Student: What is the starting design, and how does it sit? The target is an HNH endonuclease from Bacilli, possibly a single domain of it: MIPMGQRYCSEHVTQHQKPNHAVSSARNREYNMYYRDQTANQFYHSKEWKKIRQFVAARDYYLDAVTGLPVSNDKIIVDHIVPRRVLSVDKWLDMDNLWCLSPTTHNTKTKIEQSLNQNQLKHCNKRWWIKVLSERTK
The binder is a 64-residue minibinder: PSPEYRRLLKERADLAIRFLAAGGGSAAMTKADYKAEDERLARLIVRAHARDRAEERRRELGLQ

A model of the two together, with the target as the first chain:
């Protein structure tokens, strides 16, 4: 399906619209953050990602994975279960780590991610996310 | 899941495939036509989902 919006999640829109600002003082940190932002931008604009996004949305019937309810094709977000930023590049297209969320569910997931450290994020799984997100999305 | 729920999911997916094959709109199915039918199917899916969940809950309680 090629939705009329062709829109990705808010993470994709944010990265597409704004360059990340350099972090001062720590030369290695600043370089790594800049490089990571450019790599993420390339990834989400790649033909490979767009093809996988389309496949995953169709695979999951354009449903929010937490609520089981349909999302319009122009609003559905294909997101990483374990966030992309804590994964090696070779795992960014792993379809077993991709699922579909409504904008509302995605926003809630993003807020929870901000309270988790890297080890917690790396050990996220689908069952855990569904439990946590179901409690907050009633 | 119920046969009706699975049928509705397939019908919605097939609609999306036809819309895409037409290049995102045609005289036979405009963008507005697609959106209206997608929303109709989505509402039916919501109803089928709710019915299936209610039936599952009754079975869980009745087996307790």
């Amino acid at each position: 399906m090629i939705p009329m919006g062709q829109r990705y999640c808010s993470e994709h829109v944010t990265q597409h619209q704004k360059p990340n600002h350099a972090v001062s003082s720590a030369r290695n940190r600043e370089y790594n953050m800049y490089y990571r932002d450019q790599t993420a931008n390339q990834f989400y604009h790649s033909k490979e990602w767009k093809k996988i996004r389309q496949f995953v949305a169709a695979r999951d019937y354009y449903l929010d994975a937490v609520t089981g309810l349909p999302v319009s094709n122009d609003k559905i977000i294909v997101d990483h279960i374990v966030p992309r930023r804590v994964l090696s590049v070779d795992k960014w297209l792993d379809m077993d780590n991709l699922w579909c969320l409504s904008p509302t569910t995605h926003n809630t997931k993003t807020k929870i991610e901000q309270s988790l450290n890297q080890n917690q994020l790396k050990h996220c799984n689908k069952r855990w996310w569904i439990k946590v997100l179901s409690e907050r999305t009633k | 899941p119920s046969p009706e729920y699975r049928r509705l999911l397939k019908e919605r997916a097939d609609l999306a495939i036809r819309f895409l094959a037409a290049g995102g709109g045609s005289a036979a199915m405009t963008k507005a036509d697609y959106k209206a039918e997608d929303e109709r199917l989505a509402r039916l899916i919501v109803r089928a989902h709710a019915r299936d969940r209610a039936e599952e809950r009754r079975r869980e309680l009745g087996l307790q």

Tutor: Every structure and binding outcome here is a computational prediction, not a measurement. On the binder's first helix, Leu9 rests against target Tyr61 and Leu63, Ala13 meets Tyr61 too, and Arg12 hydrogen-bonds to the target backbone at Tyr62 and Val71. On its second helix, Ala42, Ile45 and Val46 gather around target Pro70, His49 touches target Leu69, and Tyr34 hydrogen-bonds to target Asn73. All these target residues lie in loops.

Student: What happens with phenylalanine in place of the binder's Lys31?

Tutor: The modelled interface deteriorates. Lys31, on the second helix, has no lasting contact with the target, and the candidate cannot be placed reliably, so contacts don't explain the loss.

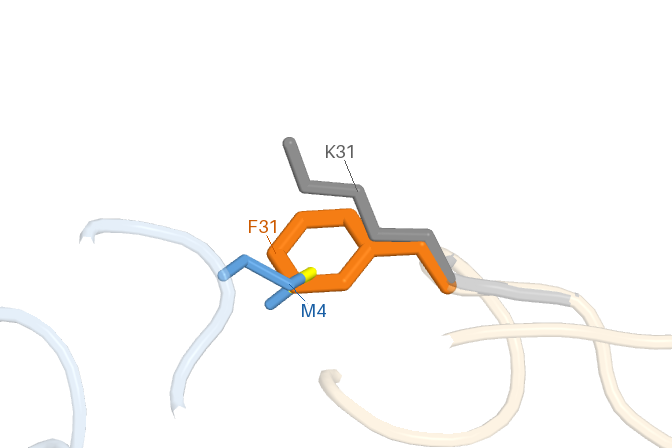
Phenylalanine (orange) in place of Lys31 (gray), overlaid on the earlier pose, with target Met4 (blue). These views use one predicted model apiece and draw its polar contacts as dashes; the discussion ignores those that don't recur across predictions.

Student: And phenylalanine in place of both Ala42 and Ile45?

Tutor: That pair is computed to be unfavorable. Both original residues touch target Pro70, while the candidate has no dependable pose. Two rings may crowd the proline, but this candidate cannot separate their effects.

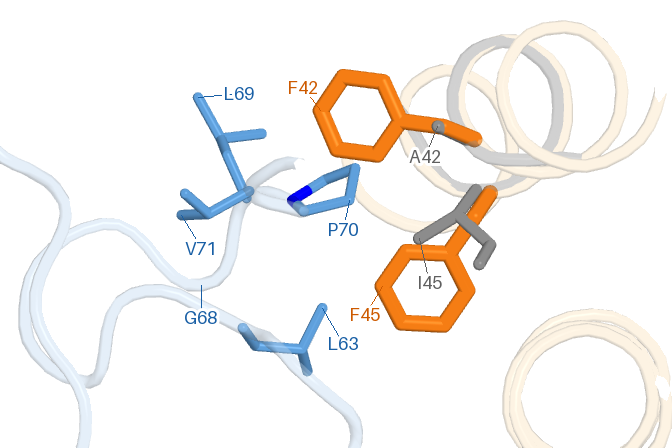
Phenylalanines in place of Ala42 and Ile45, overlaid on the earlier pose around target Pro70.

Student: What about methionine in place of Ala42?

Tutor: The modelled interface improves greatly. Alanine reaches only target Pro70, whereas methionine also lies against Val71 and Ser72. Its long nonpolar side chain probably fills space along that loop. This becomes the current lead.

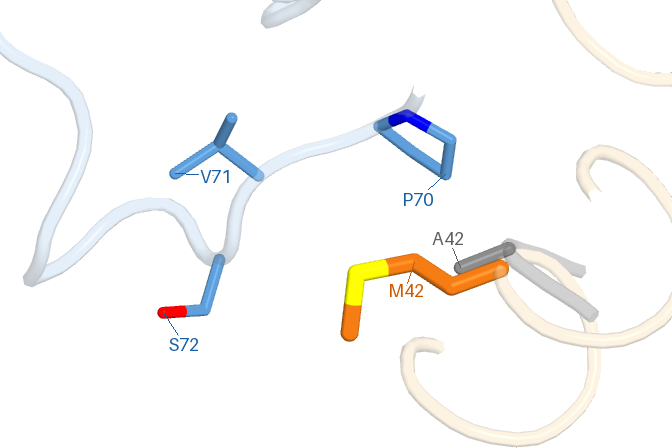
Methionine in place of Ala42, with target Pro70, Val71 and Ser72.

Student: Next, phenylalanine in place of Tyr5, with lysine in place of Val46?

Tutor: This is expected to be a stronger binder, and both swaps join the current lead. Without its hydroxyl, the first-helix ring trades a hydrogen bond to the backbone of target Gly68 for nonpolar contact with Leu63. Val46 touches target Leu69 and Pro70, while lysine keeps only Pro70. Either swap, or both, could supply the gain.

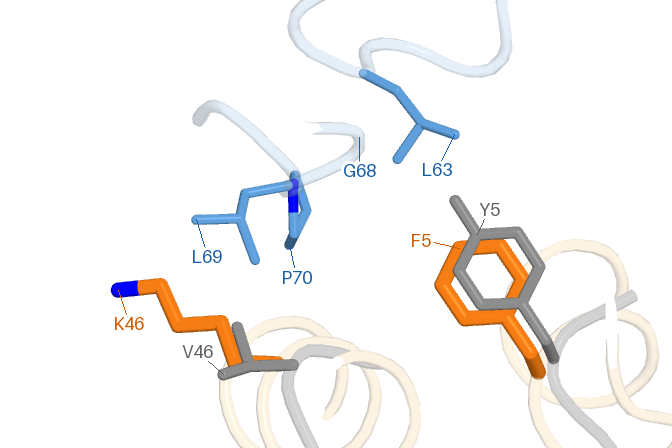
Phenylalanine in place of Tyr5 and lysine in place of Val46, with target Leu63, Gly68, Leu69 and Pro70.

Student: How about aspartate in place of Leu9, with lysine in place of Arg12?

Tutor: The modelled interface deteriorates sharply. Leu9 covers target Tyr61 and Leu63, and Arg12 bonds to the backbone of target Val71; with both replaced, no reliable pose emerges. Burying aspartate's charge is a plausible cause, though not an isolated one.

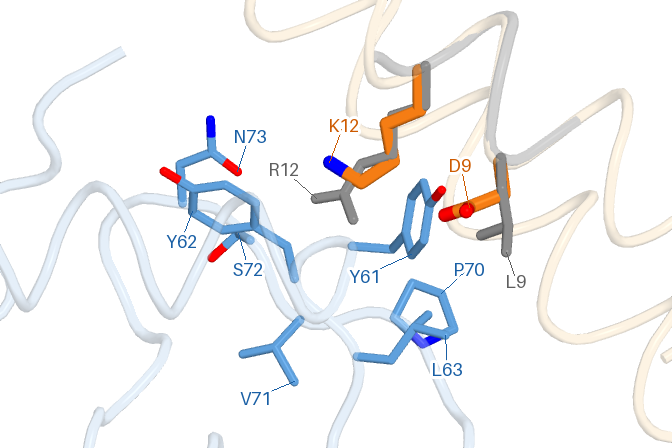
Aspartate in place of Leu9 and lysine in place of Arg12, overlaid on the earlier pose by target Tyr61, Leu63 and Val71.

Student: Glutamate in place of Ile45?

Tutor: A much weaker binder is expected. Isoleucine sits against target Pro70, and the candidate's placement is uncertain. Proline's hydrocarbon ring probably makes a poor partner for a carboxylate.

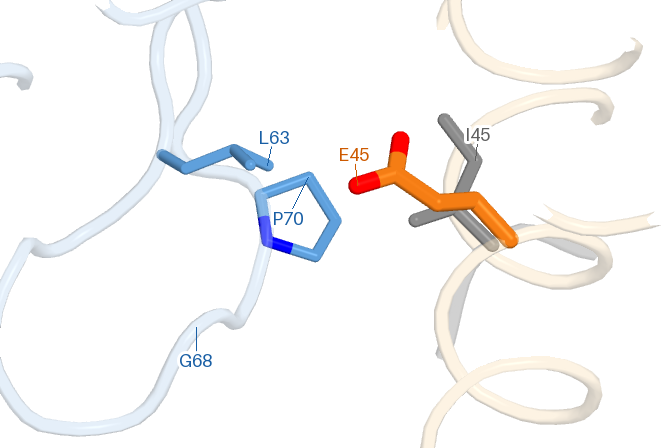
Glutamate in place of Ile45, overlaid on the earlier pose by target Leu63, Gly68 and Pro70.

Student: What does phenylalanine in place of Met42 do?

Tutor: It is computed to be highly favorable, and becomes the current lead. The ring meets the same target residues, Pro70, Val71 and Ser72, perhaps with a broader, firmer face, and the binder shifts. Its Arg12 and Ala16 now lean on target Tyr62, and its Ala13 on target Ala58. Binder Lys46 leaves target Pro70, and His49 loses contact with target Gly68 and a hydrogen bond to Thr67's backbone. This suggests Phe45 was the trouble in the earlier pair, although the designs differ elsewhere too.

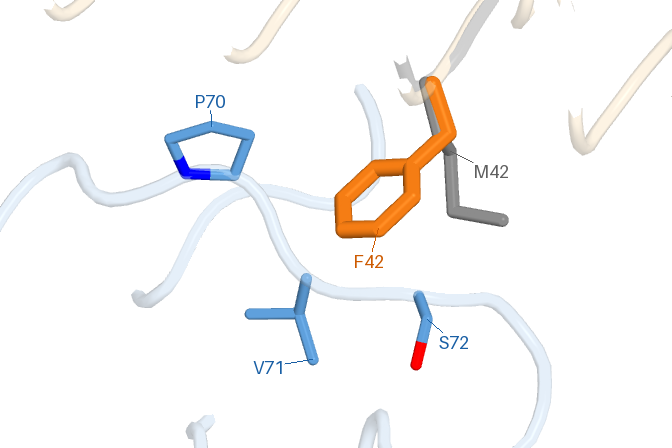
Phenylalanine in place of Met42, the old binder overlaid on the new pose, with target Pro70, Val71 and Ser72.

Student: And glutamate in place of Leu9, with threonine in place of Ile45?

Tutor: Together they are computed to be very unfavorable. Leu9's fit against target Tyr61 and Leu63, and Ile45's against target Pro70, give way to an uncertain pose. Both swaps make nonpolar contact points more polar, so either could be responsible.

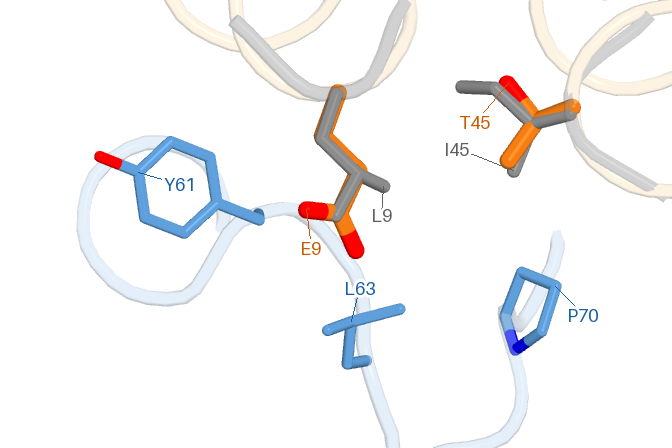
Glutamate in place of Leu9 and threonine in place of Ile45, with target Tyr61, Leu63 and Pro70.

Student: What about glutamate in place of Leu9 alone?

Tutor: The modelled interface deteriorates severely, again without a trustworthy pose. This swap suffices for a large loss, presumably because target Tyr61 and Leu63 need a hydrophobic partner. Threonine's own effect remains unknown.

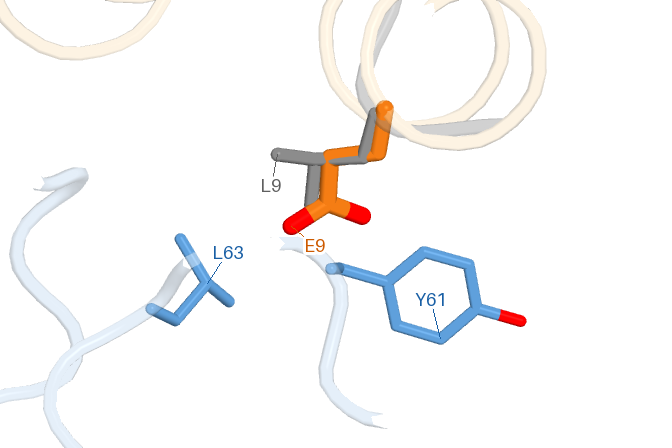
Glutamate in place of Leu9, with target Tyr61 and Leu63.

Student: And lysine in place of Arg12 alone?

Tutor: Predicted binding is essentially unchanged. Lysine still lies against target Tyr62, but hydrogen-bonds to Asn73 instead of Val71's backbone. Binder Phe5 gains contact with target Pro70, binder Asp38 bonds to target Asn73, and binder Tyr34 loses its bond to target Tyr62. Either long, positive side chain seems to serve, which points to aspartate as the problem in their earlier pairing. The current lead keeps arginine.

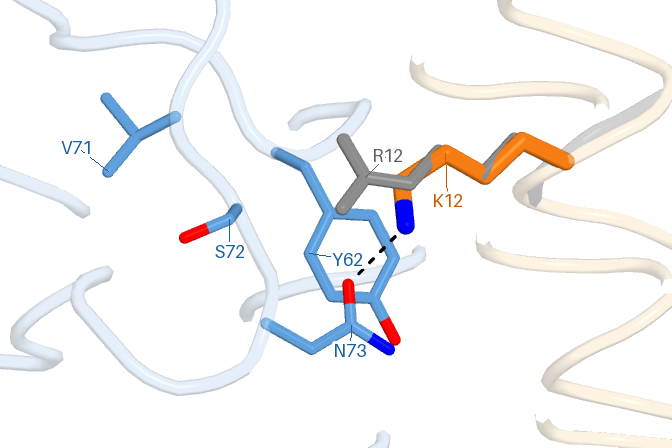
Lysine in place of Arg12, with target Tyr62, Val71 and Asn73.

Student: How does tryptophan in place of Lys10 fare?

Tutor: It is expected to give a weaker binder. Both side chains only graze target Tyr61 from the first helix, so the contacts offer no explanation.

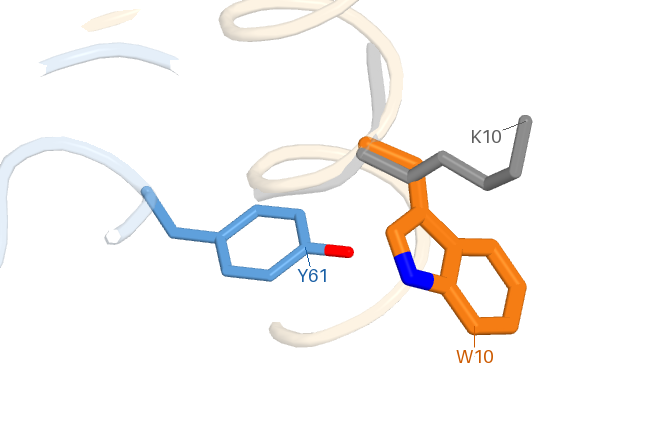
Tryptophan in place of Lys10, with target Tyr61.

Student: Isoleucine in place of Phe42?

Tutor: The swap is computed to be strongly unfavorable. Phenylalanine spans target Pro70, Val71 and Ser72, whereas this candidate finds no convincing placement. Isoleucine is also hydrophobic, but being shorter and branched beside the backbone, it may fit the loop poorly.

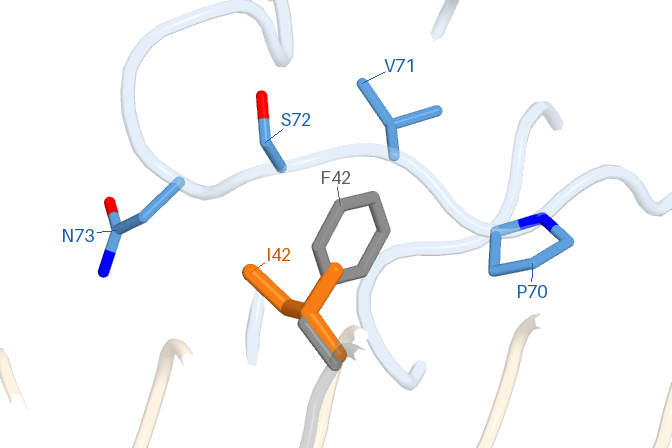
Isoleucine in place of Phe42, overlaid on the earlier pose by target Pro70 through Asn73.

Student: Then valine in place of Phe42?

Tutor: This is expected to be a far weaker binder. Its pose is unresolved too. Valine branches like isoleucine and is smaller still, so it probably cannot cover the same stretch of target loop as the ring.

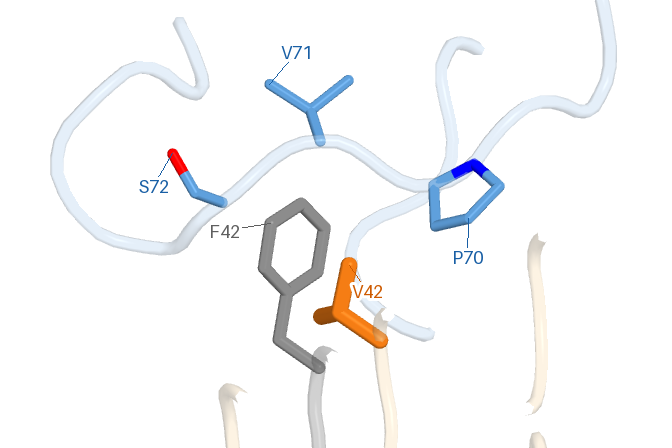
Valine in place of Phe42, with target Pro70, Val71 and Ser72.

Student: What about valine in place of Ala13?

Tutor: The modelled interface deteriorates greatly. Valine keeps alanine's contacts with target Ala58 and Tyr61, but binder Ile17, one turn along, loses target Phe55 and Ala58. The extra bulk may wedge the first helix away from the target's helix.

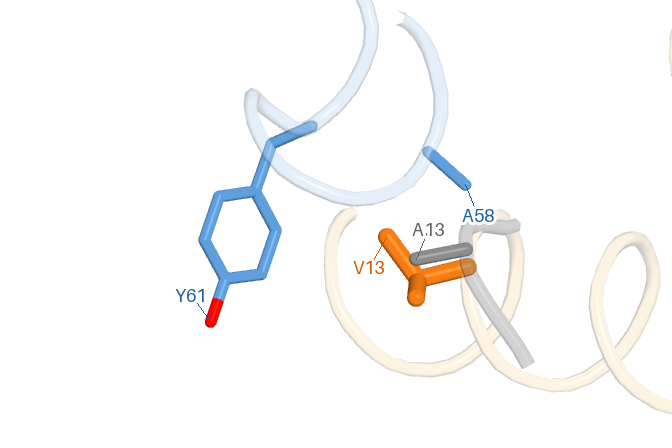
Valine in place of Ala13, with target Ala58 and Tyr61.

Student: And leucine in place of Phe42?

Tutor: That is computed to be unfavorable, though less so than isoleucine or valine. Leucine retains target Pro70, Val71 and Ser72, while binder His49 loses its contact with that proline. Branching farther from the backbone seems to preserve reach without matching the ring's surface.

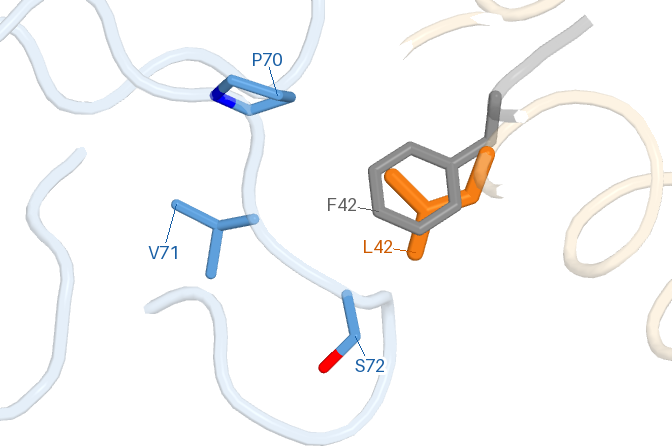
Leucine in place of Phe42, with target Pro70, Val71 and Ser72.

Student: Histidine in place of Leu9?

Tutor: The candidate is expected to bind much more weakly, and its position on the target is uncertain. Histidine is polar but usually uncharged, so target Tyr61 and Leu63 seem to need leucine's greasiness or shape, beyond mere absence of charge.

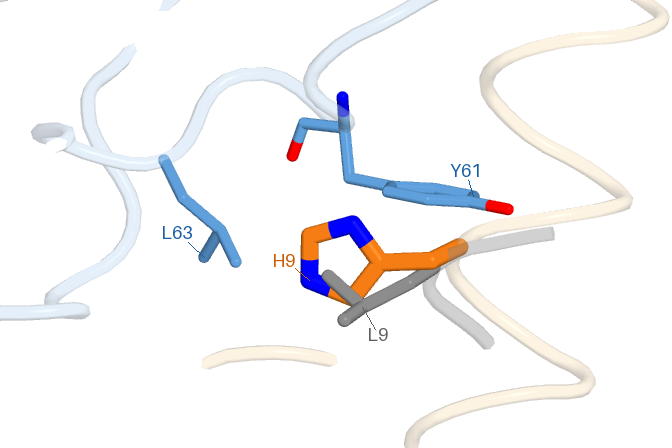
Histidine in place of Leu9, with target Tyr61 and Leu63.

Student: What happens with aspartate in place of Leu20?

Tutor: The modelled interface deteriorates. Leu20, on the first helix, nestles against Gln54 and Phe55 of the target's helix. Aspartate only brushes target Lys51 and Gln54, and binder Ile17 loses target Phe55 and Ala58. A short, charged side chain probably cannot hold this end down.

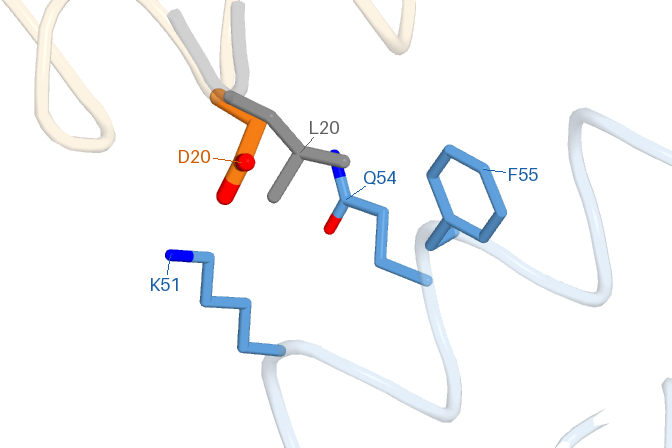
Aspartate in place of Leu20, with target Lys51, Gln54 and Phe55.

Student: How about tyrosine in place of Ala16, with lysine in place of Arg53?

Tutor: The combination is computed to be highly unfavorable. Ala16 touches target Tyr62, whereas tyrosine meets Gln54 and Ala58, and the binder moves. Its Ala13 loses target Ala58, and its Ile17 loses target Phe55 and Ala58. Neither residue at binder position 53 holds a contact, so tyrosine's bulk is the likelier cause, though unproven.

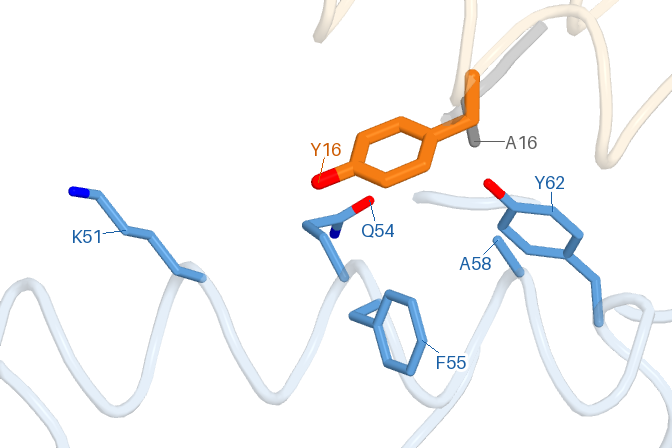
Tyrosine in place of Ala16, with target Gln54, Phe55, Ala58 and Tyr62.

Student: And glutamine in place of Arg53?

Tutor: The modelled interface stays about the same. Neither side chain consistently reaches the target from this second-helix position, which probably explains the tolerance. The current lead keeps arginine.

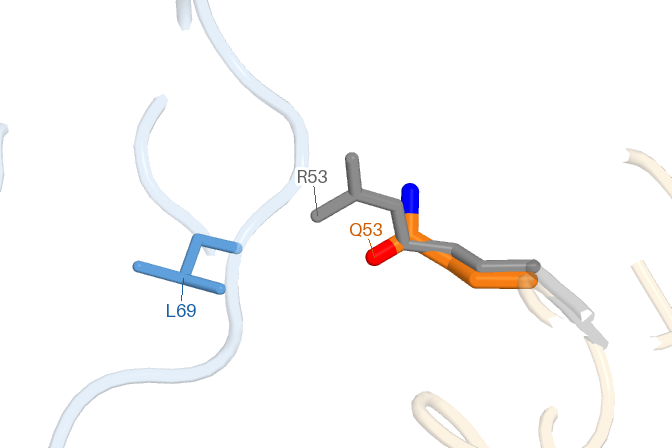
Glutamine in place of Arg53, with target Leu69.

Student: Which candidate is best overall?

Tutor: The one with phenylalanine in place of both Tyr5 and Ala42, and lysine in place of Val46. It is expected to be a far stronger binder than the starting design, and its interface is confidently predicted: PSPEFRRLLKERADLAIRFLAAGGGSAAMTKADYKAEDERLFRLIKRAHARDRAEERRRELGLQ

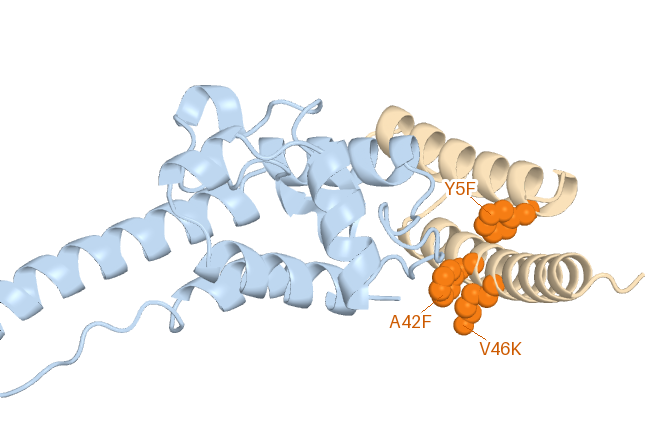
The final complex, with the target pale blue, the binder pale orange, and side chains that differ from the start as orange spheres.

Student: So what does this target want from a binder?

Tutor: The predictions favor nonpolar cover for the target's Pro70 loop. At binder position 42, phenylalanine does best, ahead of methionine and leucine, with Ile45 and His49 alongside. On the first helix, they favor Leu9 against target Tyr61 and Leu63, a small residue at 13 and probably 16, and hydrophobic Ile17 and Leu20 against target Phe55. Binder Arg12 and Tyr34 supply hydrogen bonds, and lysine serves about equally at 12. They disfavor charged or polar residues at 9, acidic ones at 20 or 45, isoleucine or valine at 42, and added bulk where the first helix passes target Ala58.